# Antibody Fv variants against an Enterobacterales galectin

Target, a galectin from Enterobacterales (possibly one domain of it): MNFINCIHNKFLEQLFPKGLQEPVLLGQLGLDLADRASINIHVTQKPAIEINKWGVWGEDYNIIVIKLIGQFLSKIDVINWQCVDFCFLEFSQEDDIIQLNFNGNAWSVKIELRSLTFQGCDVYIK

Starting antibody Fv: VH: QVQLVQSGAEVKKPGASVKVSCKASGYTFTSYSINWMRQAPGQGLEWMGWIFTGSGNTTYADKFQGRVTFTLDTSISTAYMELSRLRSDDTAVYYCARTNGWEAILDYWGQGTLVTVSS VL: DVVMTQSPLSLPVTLGQPASISCRSSQSLLLGKGHNYLHWYLQKPGQSPQLLIYLASNRASGVPDRFSGSGSGTDFTLKISRVEAEDVGVYYCMQALKLPLTFGQGTKLEIK

The site on the target combined two loop segments, around Lys18 to Pro23 and Val84 to Phe88, with strand residues including Glu90, Phe91, Ser92 and Asn103. In the starting design, the heavy chain covered the strand residues and the light chain lay mainly over the loops. The chains met at target Phe88, which lay against both heavy Trp50 and light Leu99.

All structures and binding outcomes described here were computational estimates, and none was measured. Binder residues are labelled heavy or light and numbered sequentially along each chain, not by an antibody numbering scheme. Each mutant was made from the running best and compared with it.

## The CDR3 loops around target Phe88

Light A96L ranked far lower than the starting design. Light Ala96, in CDR-L3, had only grazed target Phe88, and with leucine there the complex could not be modelled reliably. The larger side chain may have crowded the loop, but there were no dependable contacts to confirm this.

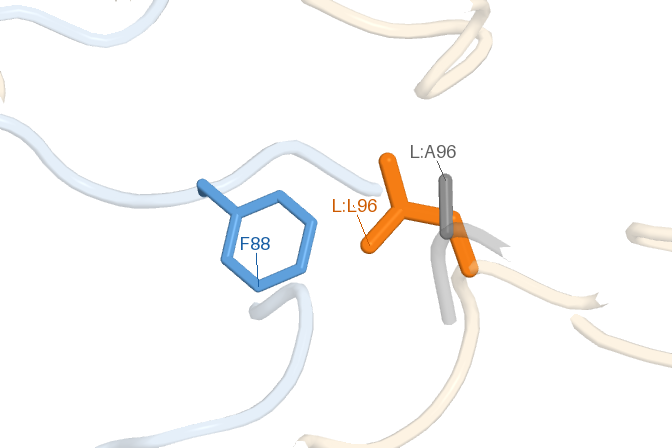
Light A96L beside target Phe88, with the old side chain in gray, the new one in orange and the target in blue. The close-ups each come from a single predicted structure, whose polar contacts are dashed; a bond that most other predictions lack is treated as absent in the text.

Heavy G101N made the modelled interaction much stronger and became the running best. The glycine in CDR-H3 had made no consistent contact with the target. Asparagine formed a main-chain hydrogen bond with the backbone of target Phe88 and also hydrogen-bonded to target Glu90. Elsewhere, heavy Trp102 gained contact with target Asn105 and light Leu31 with target Thr44, while light Lys33 lost its backbone bond to target Asp85. Since glycine has the same backbone bonding groups, asparagine probably helped by settling the loop into a suitable shape as well as by adding a polar side chain.

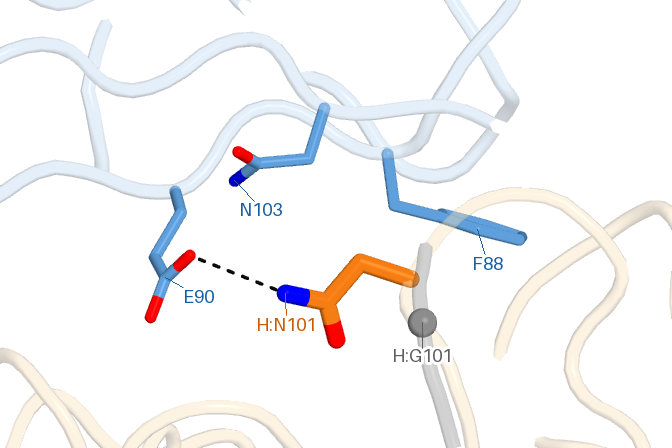
Heavy G101N with target Phe88, Glu90 and Asn103.

## CDR-H2 over target Glu90

Heavy F52K was a poorer predicted binder than the running best. The phenyl ring had rested on target Leu89 and Glu90, whereas lysine scarcely reached Glu90 and formed no salt bridge with it. The recently gained contacts with target Asn105 and Thr44 also disappeared, although light Lys33 picked up hydrogen bonds to target Gln82, Val84 and Asp85. A positive charge near the glutamate was apparently no substitute for aromatic packing.

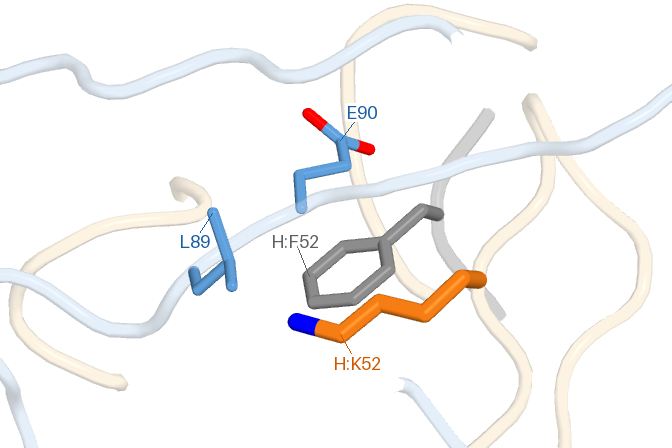
Heavy F52K with target Leu89 and Glu90.

With heavy G54N, the ranking was essentially unchanged, and glycine was kept. Both residues only brushed target Glu90, and asparagine added a similarly marginal approach to target Asn101. The added amide seemed to find no firm partner at this edge of the site.

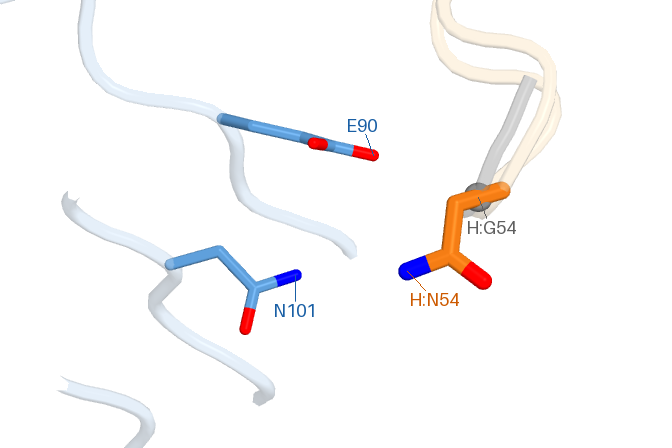
Heavy G54N with target Glu90 and target Asn101.

## CDR-H3 and CDR-L3 at the target loops

Heavy N100T + heavy W102Y + light L99I underperformed in silico by a wide margin. Heavy position 100 made no stable target contact as either residue. Heavy Tyr102 lay against target Cys87, Asn103, Gly104 and Asn105, just as tryptophan had. Light Ile99 kept leucine's backbone bond to target Gln21 and its packing against Gln21 and Phe88. The contacts therefore did not explain the decline, and no single mutation could be blamed.

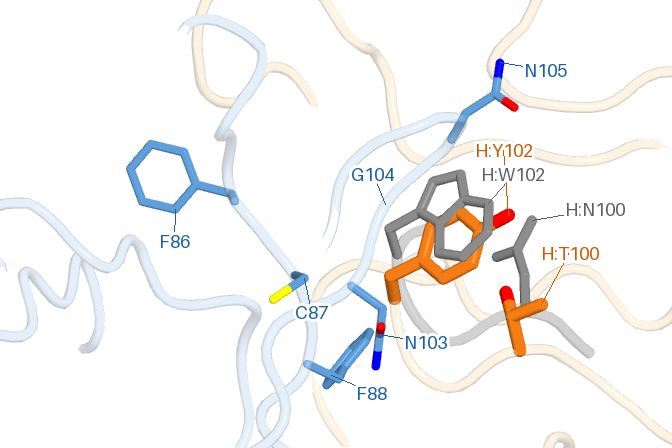
Heavy W102Y and heavy N100T with target Phe86 to Phe88 and Asn103 to Asn105.

Light L99H, made alone, also ranked far worse. Leucine had spanned the two target loop segments by touching both Gln21 and Phe88, and the histidine mutant yielded no trustworthy bound structure. A flat, more polar ring may have fitted poorly in a space occupied by an aliphatic side chain.

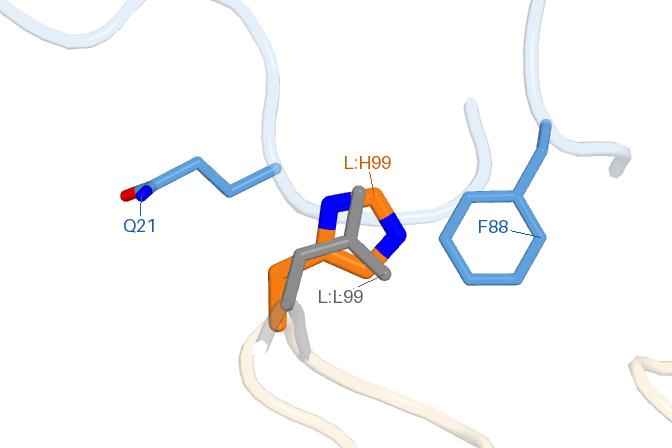
Light L99H with target Gln21 and Phe88.

## CDR-H2 along the target strand

The modelled interaction weakened with heavy N57I. Asparagine had both touched target Phe91 and hydrogen-bonded to its backbone. Isoleucine lay against target Phe91 and Ser92, but its side chain could not form that bond. The added nonpolar contact apparently did not repay the loss of a polar partner for the strand backbone.

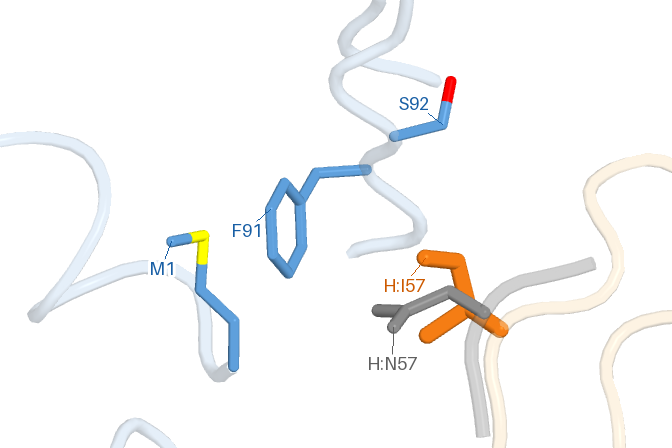
Heavy N57I with target Met1, Phe91 and Ser92.

## CDR-L3 against target Phe88

Light L99N was a much poorer predicted binder. As with histidine, no reliable binding arrangement emerged to compare with leucine's contacts at target Gln21 and Phe88. Asparagine is close to leucine in size but polar, so the two single mutants together suggested a need for hydrophobic packing here.

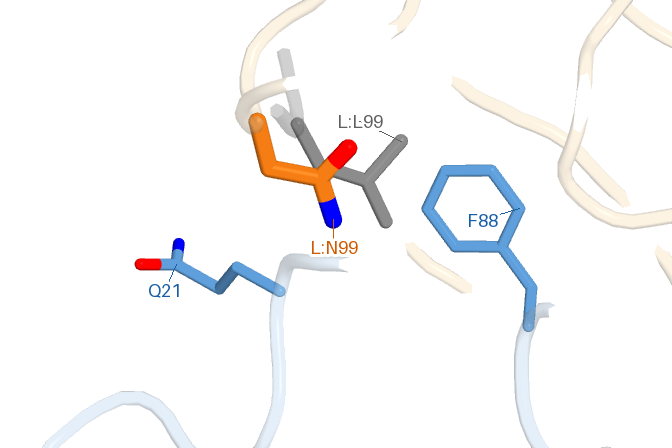
Light L99N laid onto the earlier design's pose, with target Gln21 and Phe88.

Light L101F ranked higher and joined heavy G101N in the running best. Leucine had made no persistent target contact, whereas phenylalanine packed against target Phe88. The larger ring probably closed a gap, adding an aromatic neighbor to a residue already contacted by both chains.

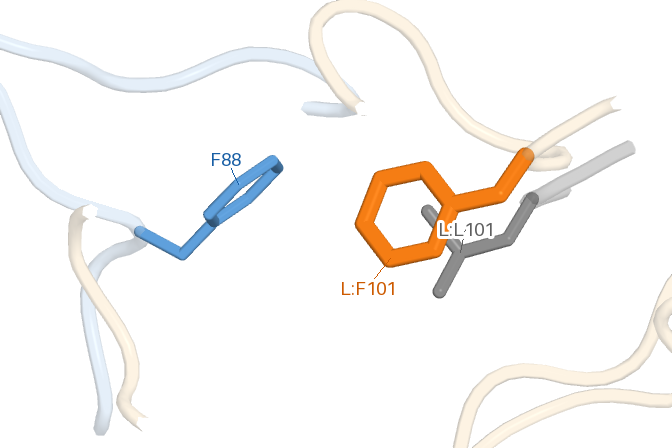
Light L101F with target Phe88.

## Heavy-chain polar residues around target Glu90

Heavy N101V ranked worse than the new running best. Valine made only glancing contact with target Phe88 and Glu90, and the hydrogen bonds to both were gone. Heavy Ser55 also lost its bonds and packing with target Glu90. Neither glycine nor valine had supported the backbone bond to Phe88, which suggested that asparagine favored a particular loop geometry and did more than fill space.

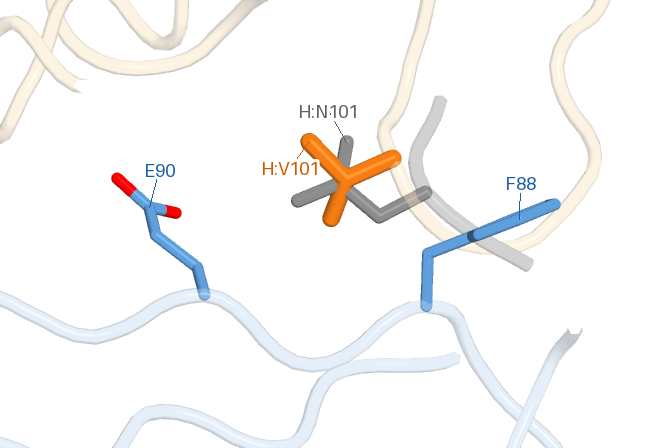
Heavy N101V with target Phe88 and Glu90.

Heavy S55D weakened the modelled interaction sharply. This CDR-H2 serine had sat against target Glu90 and bonded to it through both backbone and side chain. Aspartate gave up those contacts and touched target Ser92 instead, most plausibly because the two carboxylates repelled each other. Heavy Trp102 also lost contact with target Cys87 and Asn105. Light Lys33 gained bonds to target Gln82, Val84 and Asp85, but these did not compensate.

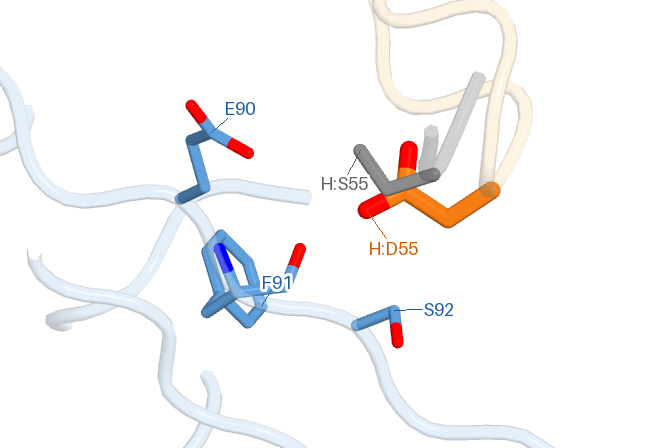
Heavy S55D with target Glu90, Phe91 and Ser92.

## CDR-L1 near target Asp85

Light K33I ranked about level with the running best and was not carried forward. Lysine had leaned on target Asp85, while isoleucine made no lasting contact, and light Leu99 lost its packing against target Phe88. The lysine thus seemed to contribute little, consistent with its hydrogen bonds having appeared in lower-ranked mutants.

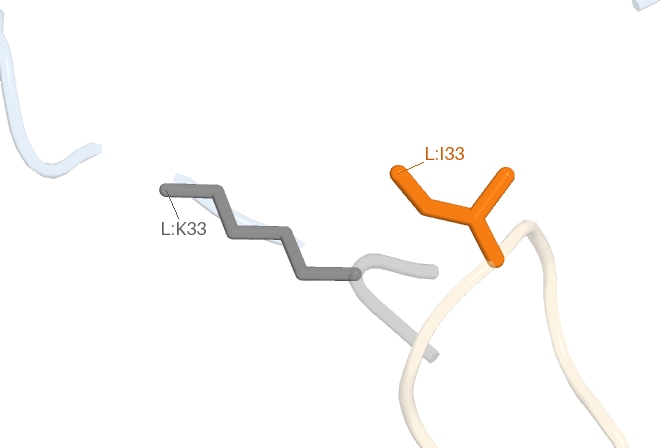
Light K33I, with the old binder laid onto the new pose.

## The flanks of CDR-H2 and CDR-H3

Heavy T58P + heavy A104P + heavy I105A outperformed the running best in silico, and all three mutations were retained. Heavy Pro104 packed against target Phe88, which alanine had hardly reached, while heavy positions 58 and 105 had no regular target contact before or after. At target Glu90, a bond from the backbone of heavy Gly54 appeared and the bond from heavy Asn101 was lost. Closer packing around Phe88 and stiffening of the loops by proline were both plausible contributors, but the mutations were not tested separately.

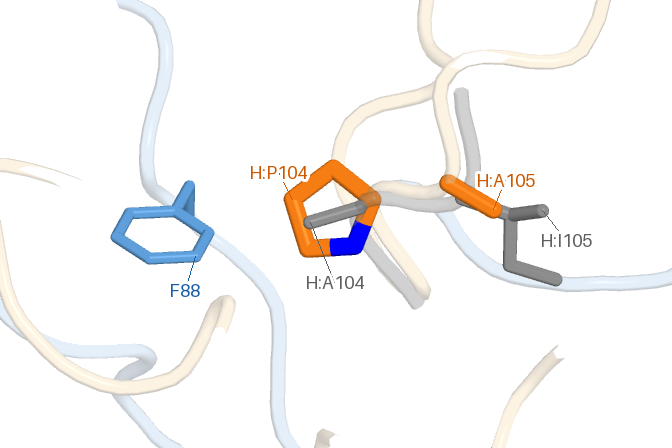
Heavy A104P and heavy I105A with target Phe88.

## The light chain around target Glu22

Light L31K + light A96K + light K98R ranked far lower. In CDR-L1, light Leu31 had packed against target Pro23, Thr44 and Phe86. Lysine kept the Phe86 contact, hydrogen-bonded to Thr44 and formed a salt bridge with target Glu22, but no longer covered Pro23. Light Arg98 retained the salt bridge to Glu22 without its predecessor's packing, and light Lys96, like alanine, only skimmed target Phe88. Heavy Trp102 lost contact with target Cys87. Reduced packing and clustered positive charge may have outweighed the new polar contacts, although each mutation's share was unknown.

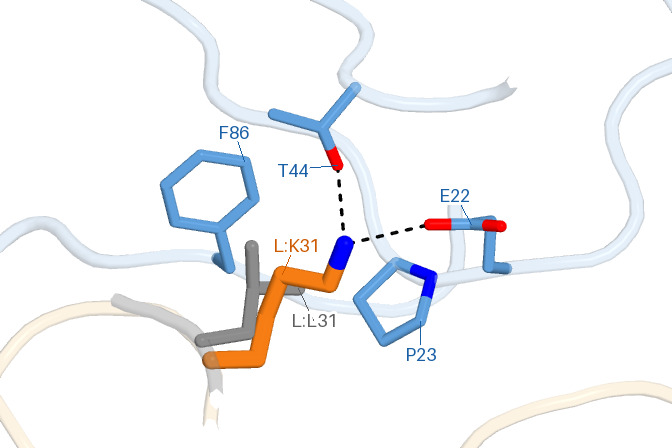
Light L31K with target Glu22, Pro23, Thr44 and Phe86.

## The whole interface

The best design overall carried heavy T58P + heavy G101N + heavy A104P + heavy I105A + light L101F. It ranked far higher than the start, and its interface was predicted with confidence.

Final Fv: VH: QVQLVQSGAEVKKPGASVKVSCKASGYTFTSYSINWMRQAPGQGLEWMGWIFTGSGNPTYADKFQGRVTFTLDTSISTAYMELSRLRSDDTAVYYCARTNNWEPALDYWGQGTLVTVSS VL: DVVMTQSPLSLPVTLGQPASISCRSSQSLLLGKGHNYLHWYLQKPGQSPQLLIYLASNRASGVPDRFSGSGSGTDFTLKISRVEAEDVGVYYCMQALKLPFTFGQGTKLEIK

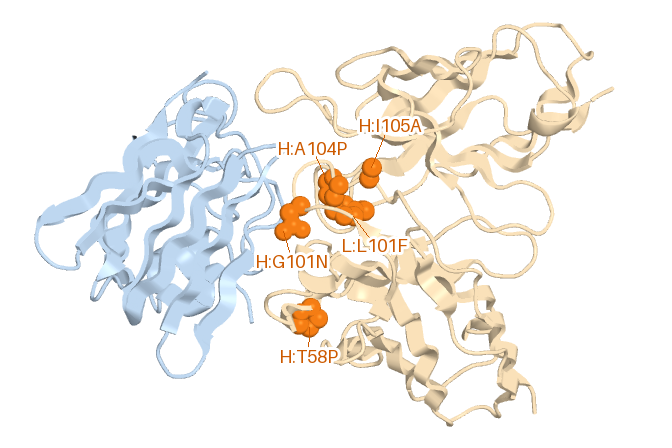
The final complex, with the target in pale blue, the binder in pale orange and side chains that differ from the start as orange spheres.

The predictions favored a binder that surrounded target Phe88 with nonpolar side chains: aromatic rings at heavy 50 and light 101, leucine at light 99 and, as part of a combined change, proline at heavy 104. Asparagine was the preferred residue at heavy 101, where it paired with the backbone of the same phenylalanine.

Along the target strand, they favored an aromatic ring at heavy 52 over Leu89 and Glu90, and small, neutral hydrogen-bonding residues nearby, with heavy Ser55 facing Glu90 and heavy Asn57 facing the Phe91 backbone. The best design also kept the packing of heavy Trp102 and light Leu31, and the salt bridges from heavy Asp62 to target Lys18 and from light Lys98 to target Glu22, though none of these was varied alone. Heavy 54 and light 33 each tolerated the one replacement tried.

The models disfavored an acid at heavy 55, lysine at heavy 52, branched hydrophobic residues at heavy 57 and heavy 101, polar residues at light 99 and probably bulky side chains at light 96. Across the series, close packing and neutral hydrogen bonds served predicted binding better than added charge, even beside the target's acidic residues.